Editing a nanobody against a Selenomonas peptidase S26 domain-containing protein

The target is a peptidase S26 domain-containing protein from Selenomonas.

Target sequence: MRITRRFYIWSALWLYVFLVVNPLHLQMPTLIYMNTTASLPIGLYLAIPGFAVRDGDIVAYEQDEDVMETVRHNGWLPNDADPAFIKYAAIEGGFYEVDPDLRFSVNGKLIGYAMTGDGKGHTMTPRCGFYEIEQGQFLPYTYAARSYDGRYTGTISTDRIYSRVIPLLTK

Starting nanobody, numbered sequentially: QVQLVESGGGLVQSGDSLRLSCTASGRTSSPDVMGWYRQAPGKRRELVADILREGDTMYADSVKGRFTISRDNTKDTVYLQMNSLKPEDTAVYYCNAEDHAEKENYWGKGTQVTVSS

Co-folded model of the target and the binder:
């Protein structure tokens, strides 16, 4: 009996549904991360654990507690939210800068501008200066002007990275 | 090549209105964010307003209630309606478009807005 083209199409569809629905409730590690903010394309991101993070990769990570305190205080996230953050990572050996004109650059590429307020009465303090990214650290960033990232908060320990991720279903 | 083309700048008197427009060309998809920045001589470039593809807006405190940003996603065009203009609004206004998938920020050449007292 020949395997038809429709058999392959149906098999691929059911495999896709099976992976997305996760009916086996795989406990470890988290395979799918969701980004709900406009700083990166909104949608689902697939974890690829066990791969080294390269410069410019997208990572899912746990934000520092003092940064989370600020985020919740300013009302940027619900007080009971503790999401994984999803951003690009600049790795050790790189550098970043926020100059006096508030231009934010990473590895010499202009990413955008930092802001001094969120338009809702909260102040933000750009991390003005030139910084090298030390061993064991990464700089979270995106190309969105509204991103609260390393242009304000600096680097984060790589121990806080859950996984490198890639876009799966994003808009 | 993405190009941003601004129009609508000019010289007006205090209290007048102007409408700026900016069209993104050379793309197949709508930018994630479109917005306006301004820079007066000797000052930093500052965000005036931006608008997400979904229509969510943000305004600088100095222009809230006077300026209104809007966009037409079918034409990849952003508009800035500037009412009750003040001499302090005098600046070069730059159109900006963010393309997060392509990791790019695009800038127009700027349009001069001059408000005389």
């Amino acid at each position: 009996m020949r395997i038809t083209r429709r058999f392959y199409i149906w098999s691929a569809l059911w495999l896709y549904v099976f992976l997305v629905v996760n009916p086996l409730h795989l406990q470890m590690p988290t395979l799918i991360y969701m980004n709900t903010t406009a700083s990166l394309p909104i949608g689902l991101y697939l974890a690829i654990p066990g791969f080294a993070v390269r410069d410019g990769d997208i990572v899912a990570y746990e934000q520092d507690e003092d940064v989370m305190e600020t985020v919740r205080h300013n009302g940027w996230l619900p007080n009971d939210a503790d999401p994984a953050f999803i951003k690009y990572a600049a790795i050790e050996g790189g550098f970043y800068e926020v100059d006096p004109d508030l231009r934010f650059s990473v590895n010499g590429k202009l990413i955008g501008y930092a802001m001094t307020g969120d338009g809702k009465g909260h102040t933000m303090t750009p991390r003005c200066g030139f910084y090298e990214i030390e061993q064991g650290q990464f700089l979270p960033y995106t190309y969105a002007a509204r991103s609260y990232d390393g242009r304000y908060t600096g680097t984060i320990s790589t121990d806080r990275i859950y996984s490198r991720v890639i876009p799966l279903l994003t808009k | 090549q993405v190009q941003l083309v601004e129009s609508g700048g000019g010289l007006v008197q205090s209290g007048d209105s102007l409408r700026l427009s900016c069209t993104a060309s050379g793309r197949t998809s709508s930018p994630d964010v479109m917005g306006w920045y301004r820079q007066a001589p000797g000052k930093r470039r500052e965000l005036v307003a931006d608008i997400l593809r979904e229509g969510d807006t943000m305004y600088a405190d100095s222009v809230k209630g006077r300026f209104t940003i809007s966009r037409d996603n079918t034409k990849d065009t952003v508009y800035l309606q500037m009412n009750s203009l003040k001499p302090e609004d005098t600046a070069v206004y730059y159109c900006n478009a963010e393309d997060h998938a392509e990791k790019e920020n695009y800038w127009g050449k700027g349009t001069q807005v001059t408000v005389s007292s």

All structures and binding effects described here are computed rather than measured.

The first step makes Glu104→Trp in CDR3, and the predicted outcome is a loss of binding. The glutamate forms a salt bridge with target Lys109, whereas tryptophan finds no steady partner. Losing the charge pair probably explains the result, and the starting design remains the parent for further edits.

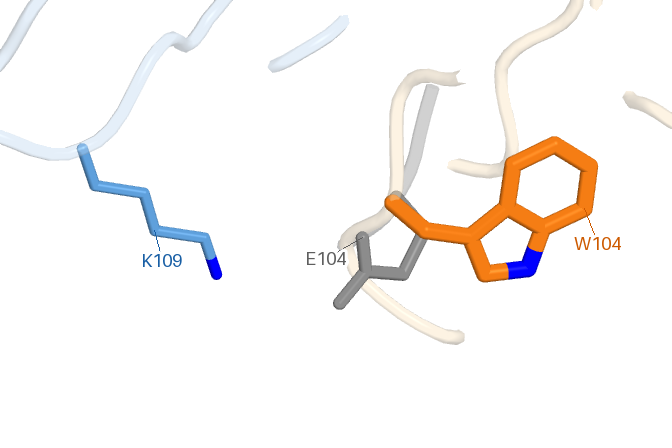
Glu104→Trp beside target Lys109, with the old side chain gray, the new one orange and the target blue. Only one of the repeated predictions is pictured each time, with dashes for its possible hydrogen bonds; the description keeps to bonds found in a majority of the models.

For Glu54→Asp in CDR2 with Lys103→Arg in CDR3, the prediction is a gain of affinity. Position 54 hardly engages the target either way. Arginine keeps lysine's packing against target Tyr88 and Tyr143 and its backbone hydrogen bond to target Lys109, and adds a bond to the backbone of target Gly56. The binder's His100 also gains a backbone bond to Tyr88. Arginine's broad guanidinium group is the likelier contributor, though neither edit is tested alone. This design becomes the parent.

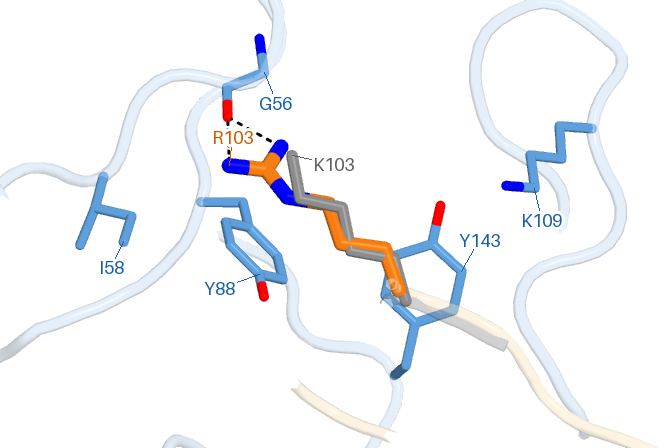
Lys103→Arg with target Gly56, Tyr88, Lys109 and Tyr143.

After Arg53→Tyr and Thr57→Ala in CDR2, the modelled interface is about as stable as before. Neither residue at 53 holds a steady contact, and both at 57 only graze target Arg146. The parent is kept.

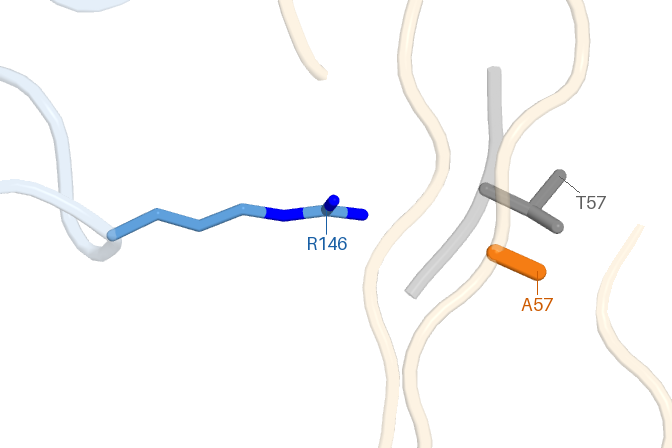
Thr57→Ala beside target Arg146.

If the binder acquires Arg53→Gly, Arg103→Pro and Asn105→Tyr, the complex is expected to be far less stable. No reliable binding arrangement emerges, so the cause is uncertain. Proline cannot reproduce arginine's hydrogen bonding, and tyrosine may not fit where Asn105, in CDR3, bonds to the target backbone at Ile111 and Tyr143.

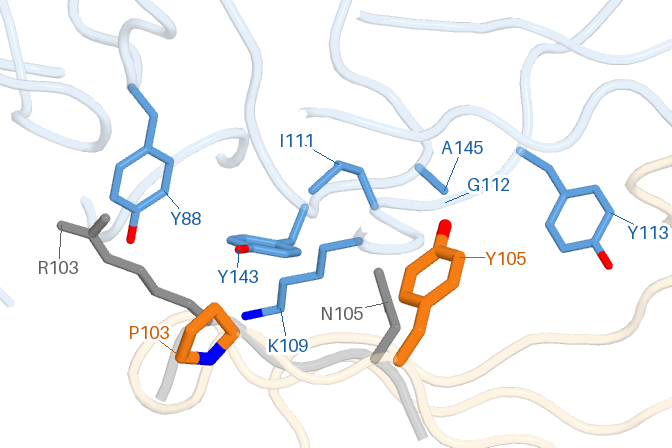
Arg103→Pro and Asn105→Tyr with target Tyr88, Lys109, Ile111 and Tyr143.

With Arg103→Met and Glu104→Tyr, predicted binding gets much worse. Methionine still lies against target Tyr88 and Tyr143, but the hydrogen bonds to target Gly56 and Lys109 disappear, as does the salt bridge from position 104. Packing alone seems a poor substitute for these polar links.

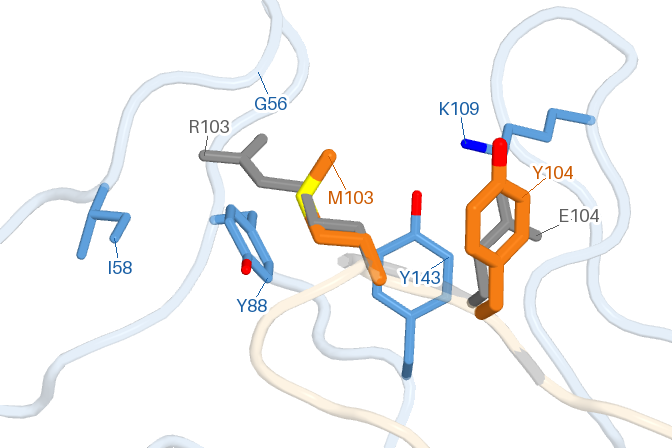
Arg103→Met and Glu104→Tyr with target Gly56, Tyr88, Lys109 and Tyr143.

The outcome of Arg53→Lys is no real change in computed binding. One positive side chain replaces another, neither engages the target steadily, and the parent stands.

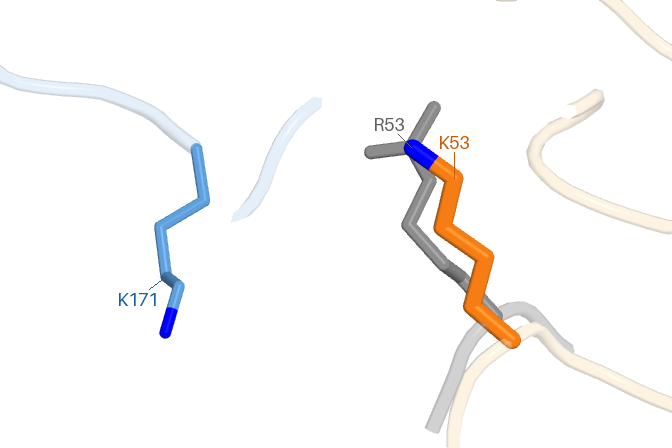
Arg53→Lys with target Lys171.

For Thr57→Pro, His100→Trp and Arg103→Glu, the prediction is roughly unchanged affinity. Position 57 remains peripheral. In CDR3, the large indole of Trp100 spreads over target Ala38, Leu40, Pro41 and Ala144. Glu103 hydrogen-bonds to target Tyr88 but lacks arginine's bonds to Gly56 and Lys109. The binder also loses Glu104's salt bridge and Arg45's hydrogen bond to target Tyr113. New nonpolar packing may offset the polar losses, and the edits are not retained.

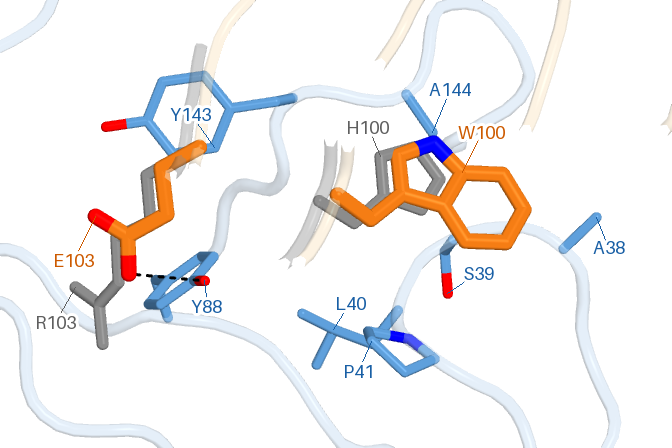
His100→Trp and Arg103→Glu with target Leu40, Pro41, Tyr88 and Tyr143.

The modelled interface after Thr57→Gln is about as stable as the parent's. The longer amide still only brushes target Arg146, and added packing of the binder's His100 against target Ser39 brings no evident benefit.

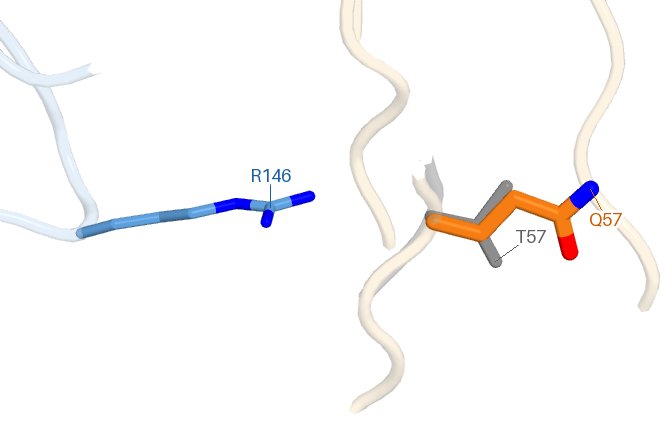
Thr57→Gln beside target Arg146.

Assuming the binder acquires Asp50→Trp in CDR2, the complex is predicted to be far less stable. Asp50 forms a salt bridge with target Arg146, as does the binder's Asp56. The variant cannot be placed with confidence, plausibly because a bulky neutral ring both removes a charge partner and crowds the arginine.

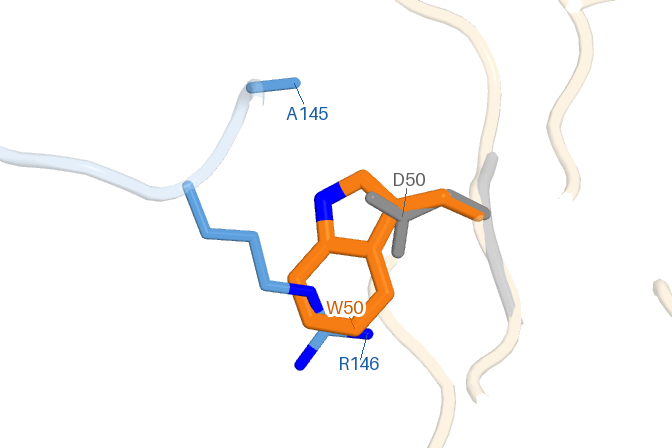
Asp50→Trp laid onto the parent's pose, with target Ala145 and Arg146.

With Arg103→Asn, computed binding gets much worse. Asparagine still touches target Tyr88 and Tyr143 and hydrogen-bonds to the former, but the bonds to target Gly56 and Lys109 are gone, along with the backbone bond from the binder's His100 to Tyr88. This single edit suggests that arginine's reach and hydrogen bonding help seat the loop.

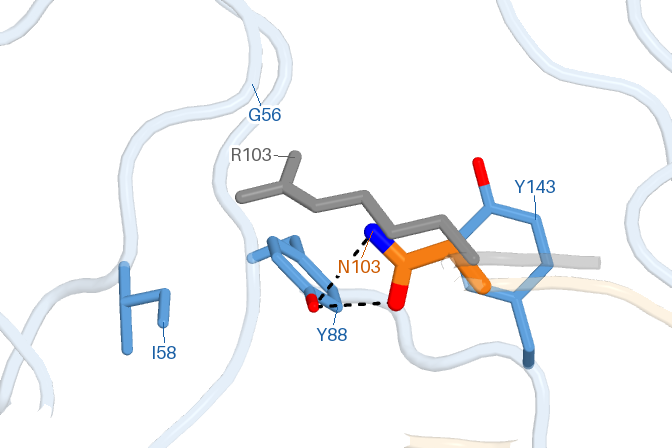
Arg103→Asn with target Gly56, Ile58, Tyr88 and Tyr143.

The outcome of Glu98→Gln, His100→Trp and Arg103→Glu, all in CDR3, is a large predicted loss of binding. Glu98 rests against target Ala144 and hydrogen-bonds to the backbone of Ala145, while glutamine only skims them. Trp100 again finds its nonpolar patch, but the bond to target Gly56 and Glu104's salt bridge are lost. The same edits at 100 and 103 are tolerated alongside Pro57, which casts suspicion on Gln98 without isolating it.

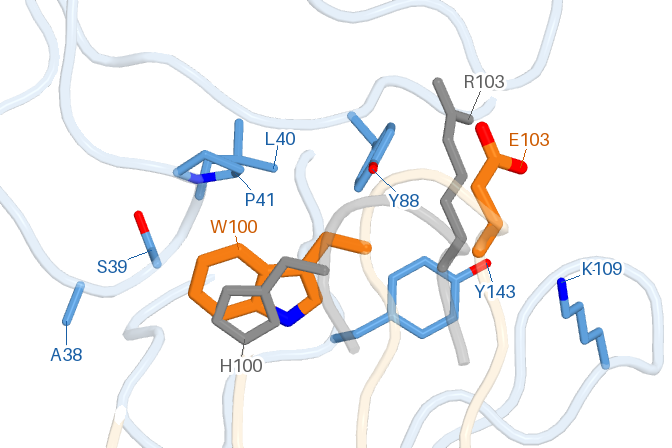
His100→Trp and Arg103→Glu with target Leu40, Pro41, Tyr88 and Lys109.

For Met58→Phe in CDR2, the predicted outcome is a gain of affinity. Phenylalanine preserves methionine's contacts with target Met115 and Arg146 and extends them to Asp118 and Gly119. The flat ring's wider coverage apparently outweighs the loss of a backbone hydrogen bond from the binder's Asp56 to Arg146. This design becomes the parent.

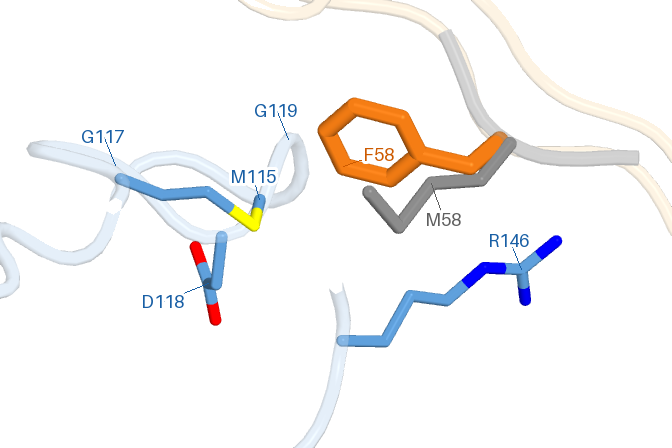
Met58→Phe with target Met115, Asp118, Gly119 and Arg146.

After Phe58→Gly, Glu98→Gln and His100→Tyr, the interface is predicted to be far less stable. No dependable placement is found, so the new contacts are unknown. Glycine removes the ring just gained, and glutamine may weaken the link to target Ala145, but no single edit can be blamed.

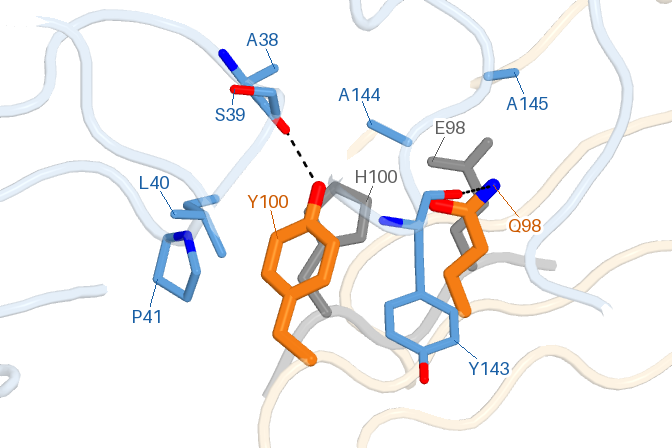
His100→Tyr and Glu98→Gln with target Ala38, Ser39, Ala144 and Ala145.

If the binder takes on Val33→Ala in CDR1 with His100→Trp and Ala101→Phe in CDR3, the complex is expected to be more stable. Trp100 gives up histidine's hydrogen bond to target Ala38 but covers Ala38 through Pro41, Tyr143 and Ala144, keeping the backbone bond to Tyr88. Where Ala101 has no steady contact, Phe101 meets target Leu40, Pro41, Tyr45, Pro167 and Thr170. Position 33 stays uninvolved. Elsewhere in the binder, Asp56 regains its backbone bond and Asn105 loses its bond to target Tyr143. Burial of nonpolar surface by the two rings is the likely benefit, though their shares cannot be separated. All three edits pass into the new parent.

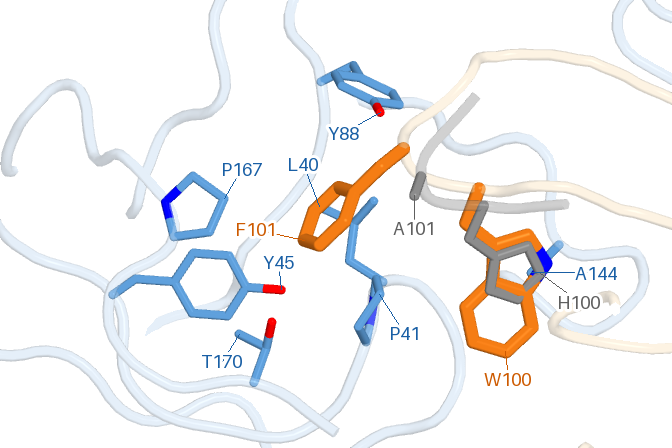
His100→Trp and Ala101→Phe with target Leu40, Pro41, Tyr45 and Pro167.

With Phe58→Gly and Arg103→Glu, predicted binding gets much worse. Glycine gives up the packing around target Met115 and scarcely reaches Arg146, and the binder's Asp61 loses its bond to the backbone of target Gly121. Glu103 retains the tyrosine contacts but not the bond to target Gly56. Weakening two separate patches probably accounts for the size of the loss.

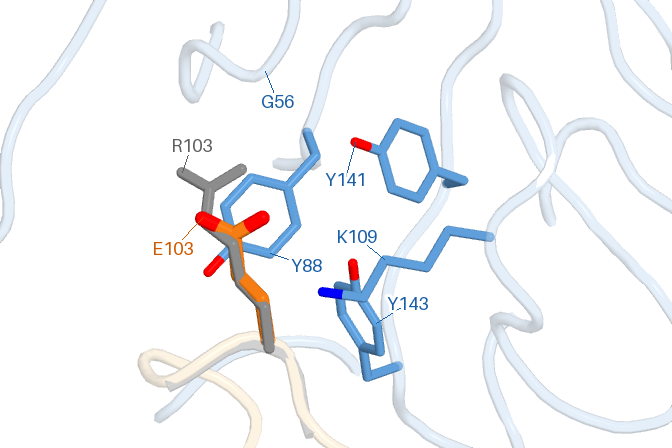
Arg103→Glu with target Gly56, Tyr88, Lys109 and Tyr143.

The outcome of Phe58→Gln with Phe101→Leu is no real change in predicted binding. Packing shrinks to target Arg146 for glutamine, and to target Pro41 and Pro167 for leucine. New hydrogen bonds, from Leu101's backbone to target Tyr88 and from framework Arg44 to the backbone of target Pro100, may compensate. The parent keeps both phenylalanines, though neither appears indispensable.

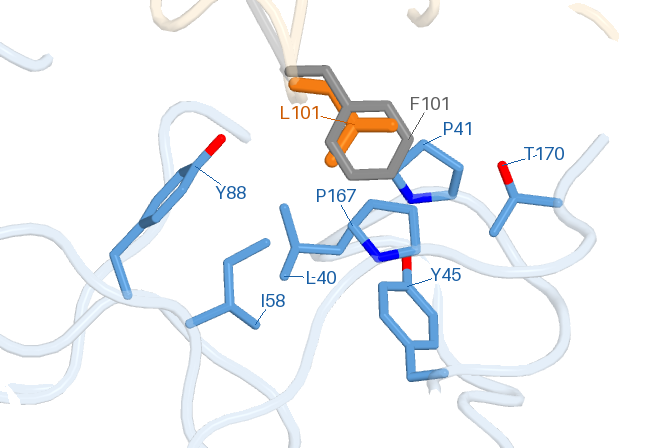
Phe101→Leu with target Leu40, Pro41, Tyr88 and Pro167.

For Glu98→His, the prediction is a loss of affinity. Histidine leans on target Tyr143 instead of Ala144 and makes no bond to the backbone of Ala145. An extra contact between the binder's Phe101 and target Ile58 does not make up the difference, suggesting that this stretch of backbone prefers a carboxylate partner.

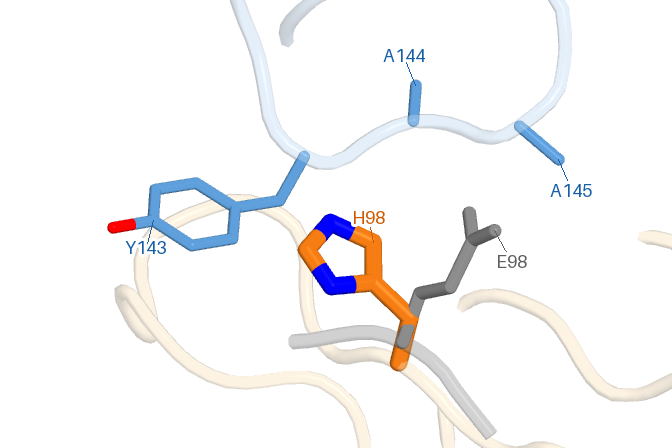
Glu98→His with target Tyr143, Ala144 and Ala145.

Assuming the binder acquires Arg53→Tyr, Asp56→Glu and Glu98→Lys, the complex is expected to be far less stable. The variant has no trustworthy modelled placement. Lysine reverses the charge beside target Ala145, and a longer acid at 56 may disturb the salt bridge to target Arg146, but both explanations are tentative.

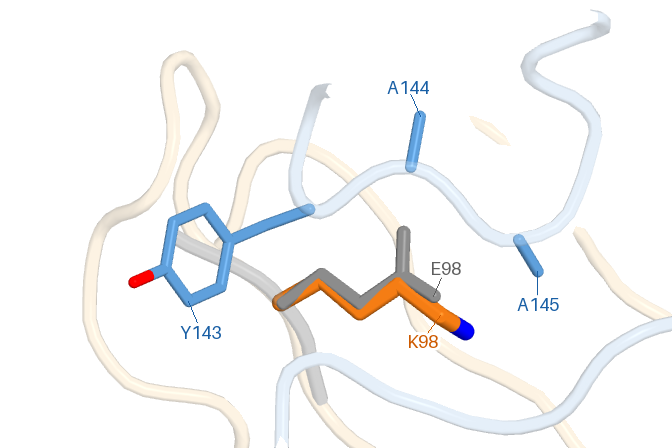
Glu98→Lys laid onto the parent's pose, with target Tyr143, Ala144 and Ala145.

The best design overall carries Val33→Ala, Glu54→Asp, Met58→Phe, His100→Trp, Ala101→Phe and Lys103→Arg. It is predicted to bind far better than the starting nanobody, with a confidently modelled interface.

Final sequence: QVQLVESGGGLVQSGDSLRLSCTASGRTSSPDAMGWYRQAPGKRRELVADILRDGDTFYADSVKGRFTISRDNTKDTVYLQMNSLKPEDTAVYYCNAEDWFERENYWGKGTQVTVSS

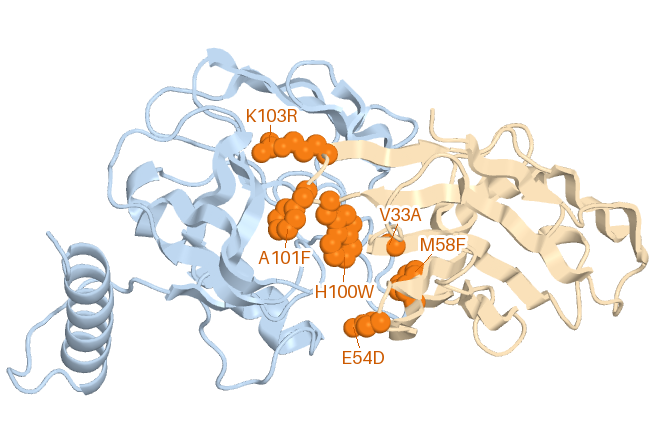
The final complex, with the target pale blue, the binder pale orange and side chains that differ from the start as orange spheres.

Against this target, the predictions favor large nonpolar side chains at binder positions 100 and 101, best realized as tryptophan and phenylalanine, over the patch around target Leu40 and Pro41. They favor phenylalanine at 58 beside target Met115, although Gln58 paired with Leu101 does about as well. Framework residues Tyr37, Arg45 and Trp107 surround target Tyr113, but their importance is untested.

The preferred polar anchors are the binder's Asp50 and Asp56 for target Arg146, and its Glu98, Arg103 and Asn105 for the target backbone, with single edits supporting 50, 98 and 103. Substitutions at 53 and 57 offer little. The changes to avoid are bulk in place of Asp50, loss of the acid at 98, a shorter residue at 103 without compensation, aromatics at 104 and, judging from combined edits, glycine at 58.